Mutating a minibinder against a MarR family regulator

The binder covered a largely helical surface of a MarR family transcriptional regulator from Granulibacter bethesdensis, where nonpolar side chains lie among arginines and aspartates. All structures and effects on binding described here came from a prediction model, and none was measured in the laboratory.

Target sequence: MDIPPGEFCRLMHRVTTAWRREITRNVSHFGLTEASWRPLFYLGRAGDGVRQVELARMLDIESPSLVRLLDLLEGQSLIERYEDPADRRSKLLRMTAEGRRVLDQVLIICCRTDQALMALIEPEQLTACIKTLSDLEQVLTEDRMWDVAAGLPQVTEG

Starting binder, 64 residues: MKLTAEEYIDIIKEEKGLSKEEAAILKYILEFYKGPDFKFTEEEFEELLLEKAPNYVERFGLLQ

The binder's second helix made most of the initial contact. Its E21 formed a salt bridge with target R112, and its I25, Y28 and I29 lay along the target helix bearing L107, I108, C110 and C111. Further on, binder F32 and Y33 met the target segment around G44. From the binder's third and fourth helices, K52 approached target R100 and Y56 rested on target I108. Every mutation below was in the binder, and each step was made on the running best and compared with it.

Step 1. A24Y left the modelled interaction essentially unchanged. The alanine, in the second helix, had only grazed target C111 and Q115. Tyrosine packed against both and hydrogen bonded to target D114, while binder I25 picked up C111. These extra contacts brought no evident benefit, and the starting design remained the running best.

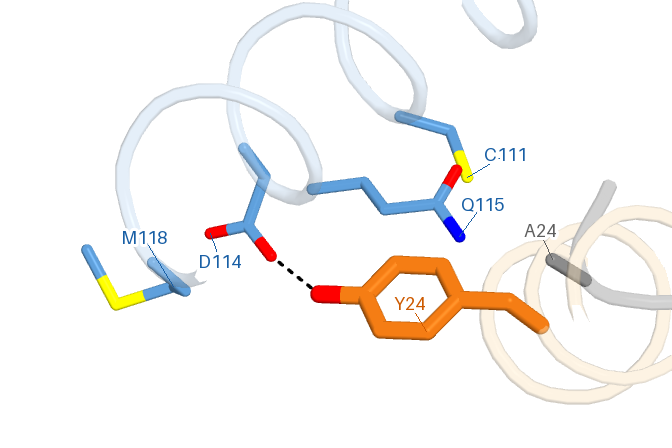
A24Y near target C111, D114 and Q115, with the old side chain in gray, the new one in orange and target residues in blue. Here and below, any dashes link polar atoms that lie close in one sampled model; a bond that most other predictions lack is treated as absent in the text.

Step 2. With I25A, the modelled interaction got weaker. The isoleucine had packed against target I108, pairing branched hydrocarbon side chains, and the alanine variant could not be placed reliably on the target. A methyl group was probably too short to fill that space. I25 stayed.

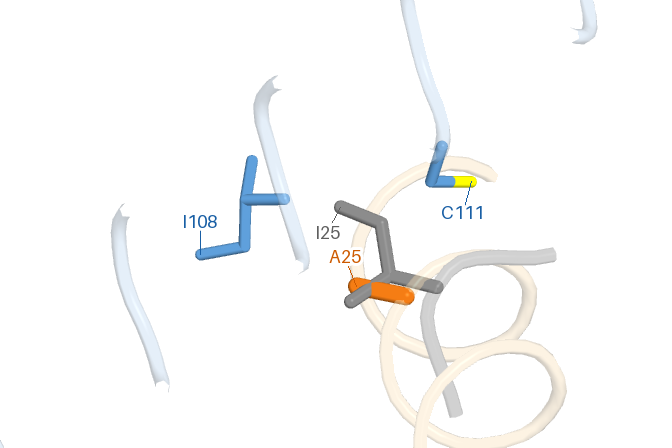
I25A beside target I108 and C111.

Step 3. Y28T+F32Y was expected to be a weaker binder and was set aside. In the second helix, Y28 had covered target C110 and C111, while F32 had sat among target F41, G44, R45, L103 and L107. The variant had no dependable binding geometry, and this step alone could not assign the loss to either mutation.

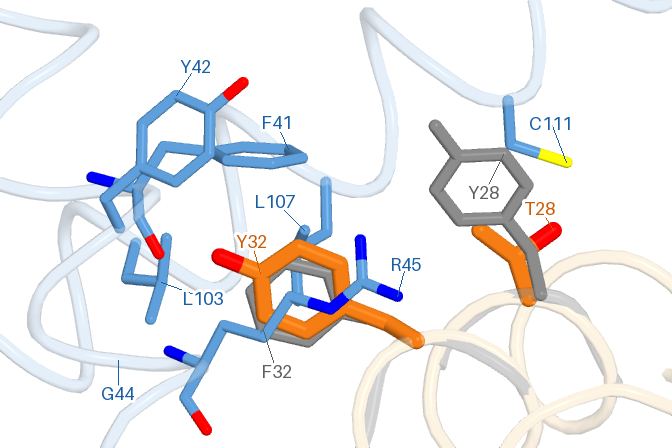
Y28T+F32Y laid onto the earlier design's pose, near target F41, R45, L107 and C111.

Step 4. F32Y alone strengthened the modelled interaction and became the running best. The ring kept all the packing of the phenylalanine, and the side chain now hydrogen bonded to the backbone of target F41 and R45. The added hydroxyl thus seemed to find polar partners at the edge of a nonpolar site. This also implicated Y28T in the previous loss, perhaps because threonine is short and poorly suited to helices.

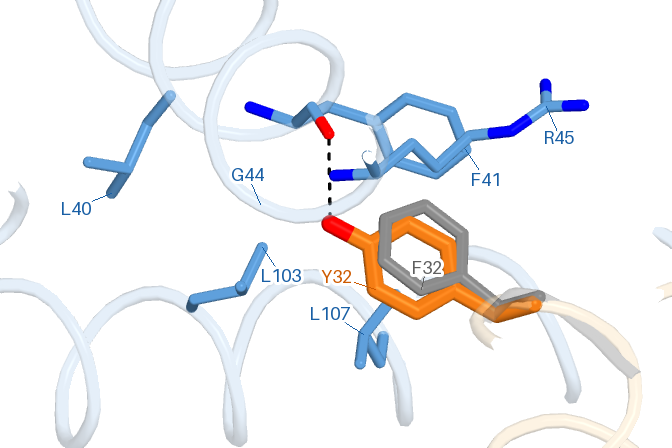
F32Y among target F41, G44, R45, L103 and L107.

Step 5. Y28L+Y32K made the modelled interaction much weaker, so both tyrosines stayed. The ring over the target cysteines and the ring bonded to the target backbone were removed together, and no trustworthy pose emerged. Lysine would bring a positive charge close to target R45 and the nearby leucines, a plausible penalty, though its share could not be separated from that of Y28L.

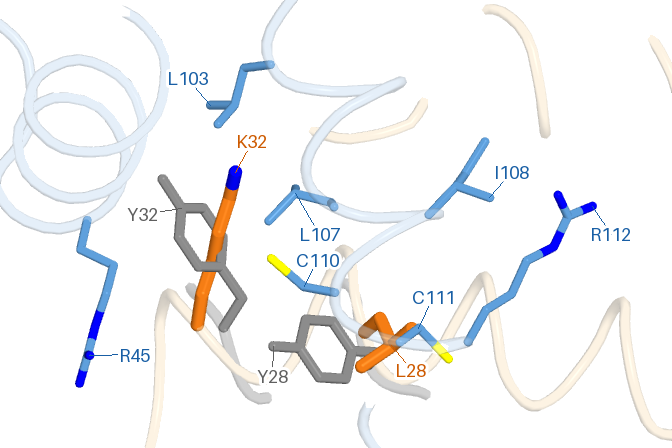
Y28L+Y32K laid onto the earlier design's pose, near target R45, L103, L107, C110 and C111.

Step 6. E21F gave what was expected to be a weaker binder. Glutamate, early in the second helix, had paired with the positive charge of target R112. Phenylalanine cannot form that salt bridge, which may explain why the model no longer settled on a convincing complex. E21 was retained.

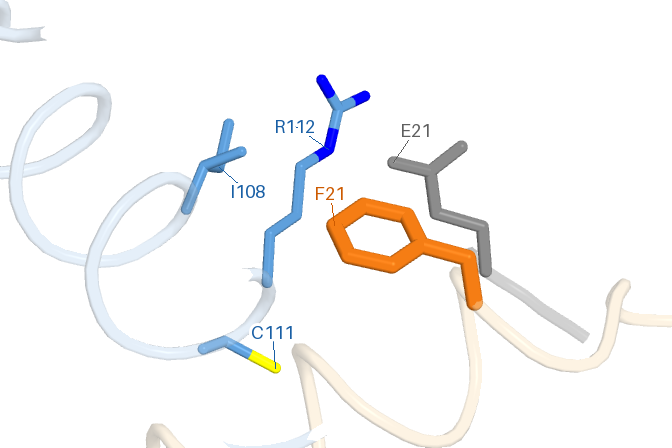
E21F next to target I108, C111 and R112.

Step 7. For Y28L+N55T, the modelled interaction was far weaker and neither mutation was kept. Y28 had lain on target C110 and C111, whereas N55, in the fourth helix, had merely brushed target D104. The variant's placement was uncertain. Every replacement of Y28 had accompanied a loss, suggesting that its broad ring mattered, although it was never mutated alone.

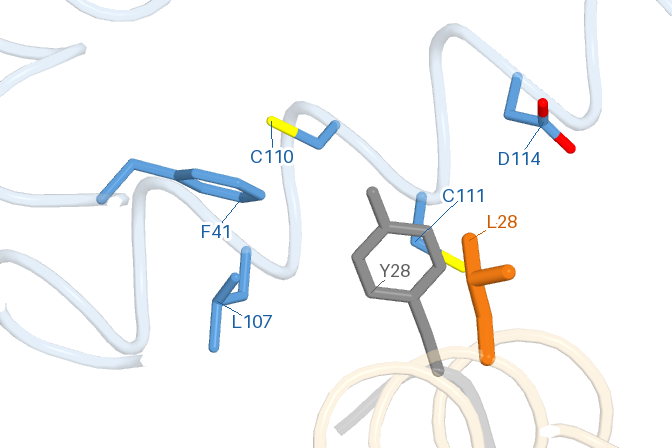
Y28L, from Y28L+N55T, near target L107, C110 and C111.

Step 8. Y32Q+Y56F weakened the modelled interaction and was dropped. Glutamine only skimmed target F41 and R45, without the tyrosine's packing or hydrogen bonds, and F56 lost the contact that Y56 had made with target I108. Elsewhere, binder I25 reached target C111, binder Y33 reached target R45, and binder K52 was no longer near target R100. The poorly filled site at position 32 was a likely cause, but the mutations were not separated.

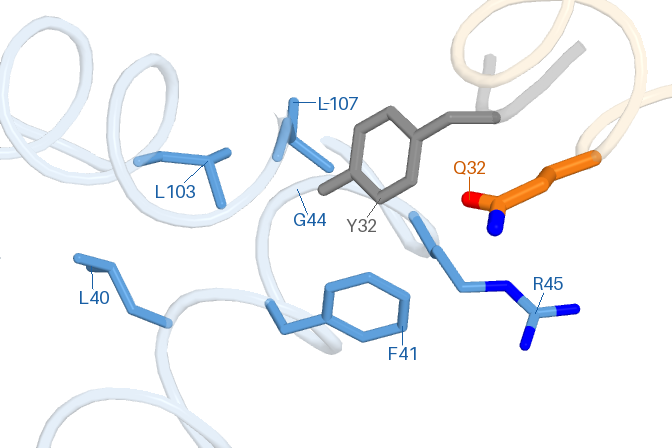
Y32Q, from Y32Q+Y56F, among target F41, G44, R45, L103 and L107.

Step 9. The E21Q+A24K variant was expected to be a weaker binder. Glutamine, similar to glutamate in size but neutral, gave up the salt bridge to target R112 and made only glancing contact with target Q115. K24 packed on Q115, where alanine had hardly reached. Loss of the charge pair fitted the E21F result, although the lysine might also have contributed. The running best did not change.

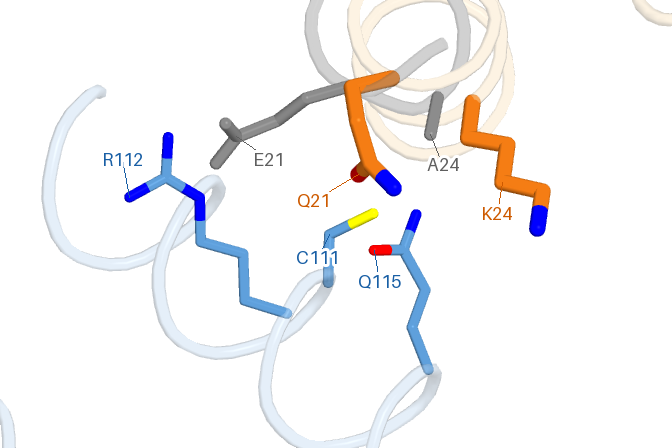
E21Q+A24K near target C111, R112 and Q115.

Step 10. Under E21W+I29L, the modelled interaction got weaker. Tryptophan spread over target I108, C111 and R112 in place of the salt bridge, and binder I25 gained C111. Leucine at 29, also in the second helix, packed on target L107 as isoleucine had. Broader packing apparently could not replace the charge at 21, though an effect of I29L remained possible. Neither mutation went forward.

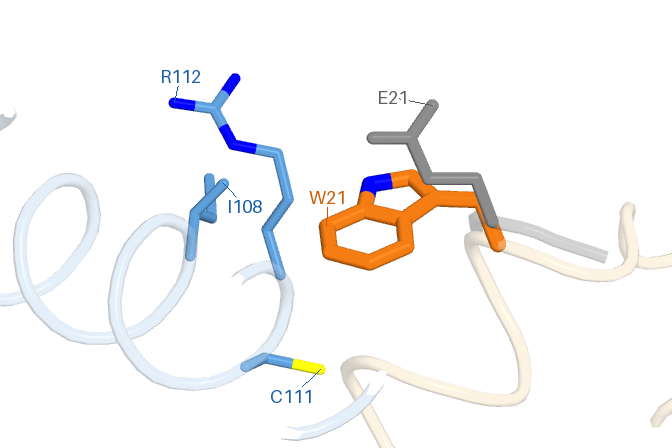
E21W, from E21W+I29L, beside target I108, C111 and R112.

Step 11. N55F+Y56L, both in the fourth helix, was expected to be a stronger binder and became the running best. Phenylalanine packed against target D104, which asparagine had scarcely met, while leucine made no consistent contact in place of Y56 on target I108. Binder K52 also ceased to lie near the like charge of target R100. Added packing or reduced repulsion could have helped, but neither mutation was tested alone.

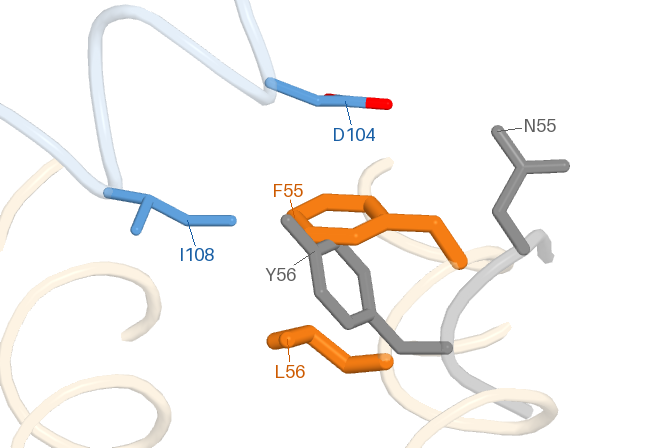
N55F+Y56L near target D104 and I108.

Step 12. Y32A sharply weakened the modelled interaction and was discarded. In the running best, this tyrosine packed on target F41, G44, R45 and L107 and hydrogen bonded to the target backbone, while its own main chain bonded to R45. With alanine, the model found no credible placement. Such a loss from a single truncation suggested that the side chain anchored the interface.

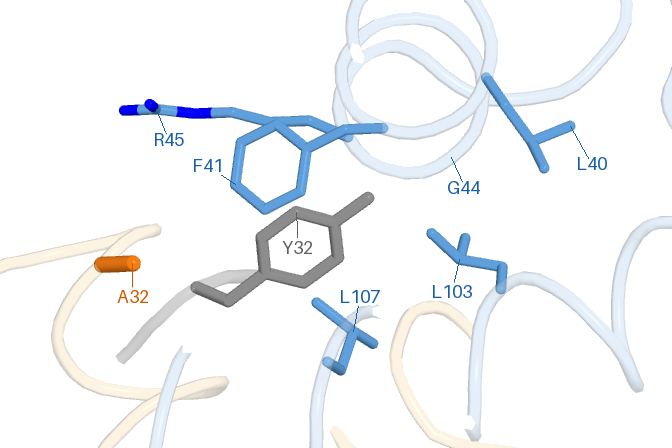
Y32A facing target F41, G44, R45 and L107.

Step 13. With Y32F+P54K, the design was expected to be a weaker binder. Phenylalanine still packed into the site and kept the main-chain bond to target R45, but lacked the hydroxyl's hydrogen bonds. Position 54, in the fourth helix, had no stable target contact as proline or lysine. The binder shifted, bringing its Y28 onto target L107 and its Y33 onto target L103, with a hydrogen bond to D104. The loss agreed with step 4, although P54K could have played a part. Both mutations were left behind.

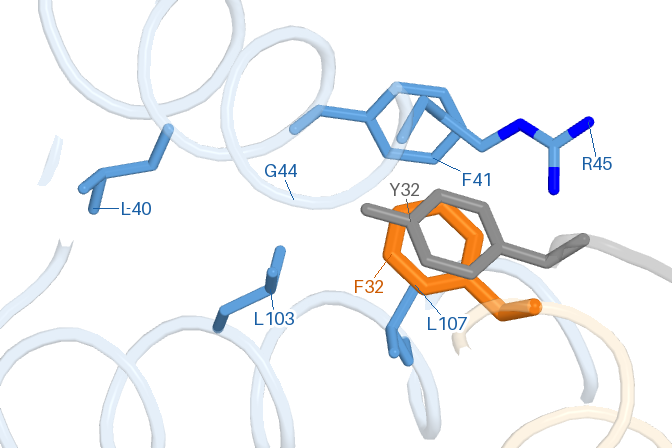
Y32F, from Y32F+P54K, among target F41, G44, R45, L103 and L107.

Step 14. The modelled interaction got weaker with F55L. Phenylalanine had packed on target D104, whereas leucine lay against target R101. Since both are nonpolar, the size or flat face of the ring probably mattered more than hydrophobicity alone. F55 was kept.

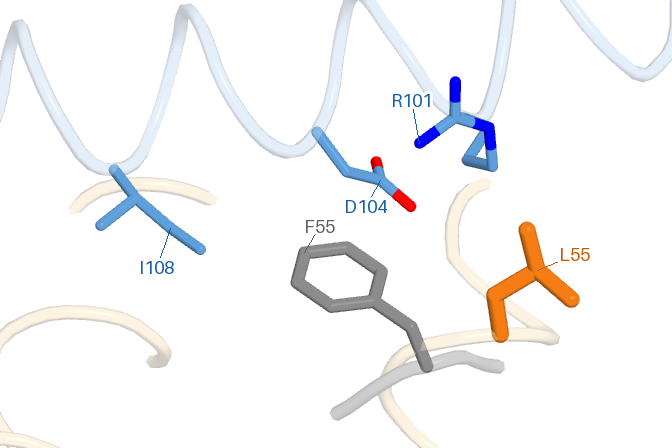
F55L near target R101, D104 and I108.

Step 15. Y32I was expected to be a much weaker binder. Isoleucine retained packing on target F41 and R45, but lost G44, L107 and the hydrogen bonds. The pose moved, taking binder F55 from target D104 to R100. A short, branched side chain seemed unable to span the site as a ring did, and Y32 remained.

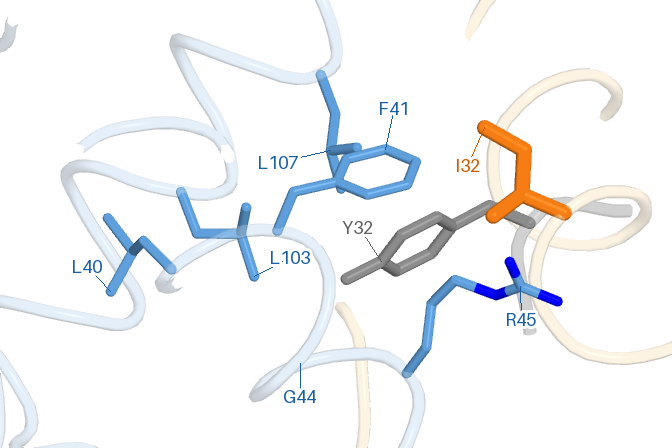
Y32I among target F41, G44, R45 and L107.

Step 16. Y33K left the modelled interaction far weaker and was not carried forward. This tyrosine, in the second helix, had been hydrogen bonding to target R100 in the running best, and the lysine variant lacked a well-defined pose. Losing the ring and its hydroxyl, or adding positive charge near target R45 and R100, could each account for that.

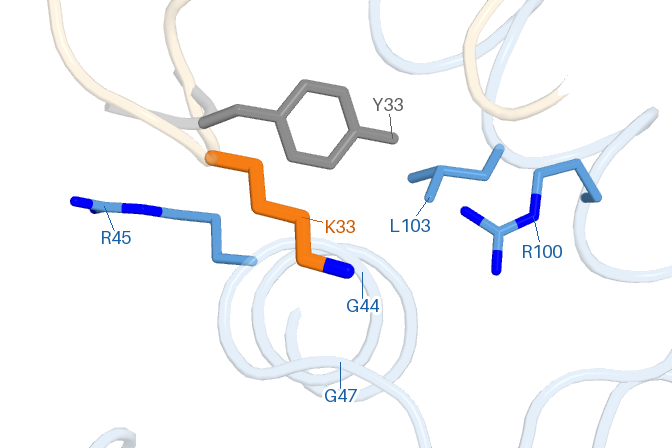
Y33K near target G44, R45 and R100.

Step 17. With I29V+L49M, the modelled interaction got stronger, making this the running best. Valine packed on target L107 as isoleucine had, and position 49, in the third helix, had no lasting target contact before or after. Binder F55 moved from target D104 onto R100 and R101, while binder K52 returned to the vicinity of R100. A small internal repacking was conceivable, but the contacts did not clearly explain the gain or favor either mutation.

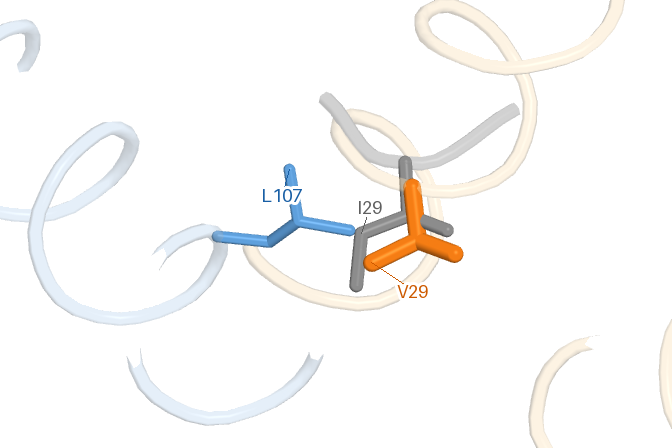
I29V, from I29V+L49M, beside target L107.

The best design overall carried I29V+F32Y+L49M+N55F+Y56L. It was expected to be a much stronger binder than the starting design, and its interface was predicted with confidence, with binder L56 now resting on target D104.

Final sequence: MKLTAEEYIDIIKEEKGLSKEEAAILKYVLEYYKGPDFKFTEEEFEELMLEKAPFLVERFGLLQ

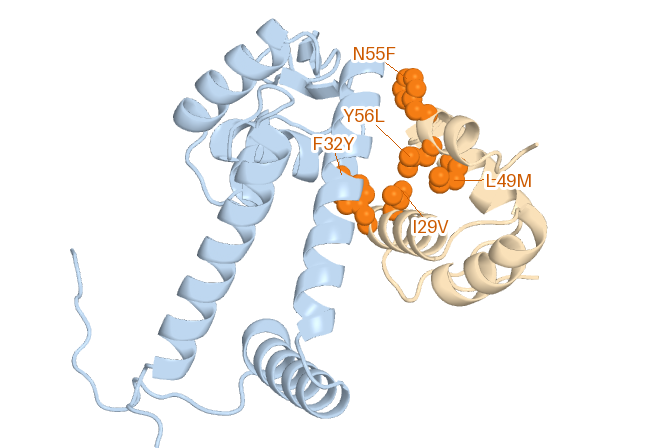
The whole final complex, with the target in pale blue, the binder in pale orange and the side chains that differ from the start as orange spheres.

For this target, the predictions favored an interface built on the binder's second helix. Tyrosine suited position 32 best, filling the space among target F41, G44, R45, L103 and L107 while bonding to the target backbone. Along that helix, they favored an acidic side chain at 21 opposite target R112, isoleucine at 25 against target I108, an aliphatic residue such as valine at 29 against target L107, and tyrosine at 33. Tyrosine at 28 over the target cysteines also looked important, on evidence from paired mutations. In the fourth helix, phenylalanine was preferred to leucine at 55, near target R100, R101 and D104.

The predictions argued against nonaromatic residues at 32, removing the charge at 21, trimming 25 to alanine and placing lysine at 33. Extra contact was not sufficient in itself, since tyrosine at 24 added packing and a hydrogen bond without any predicted gain in binding.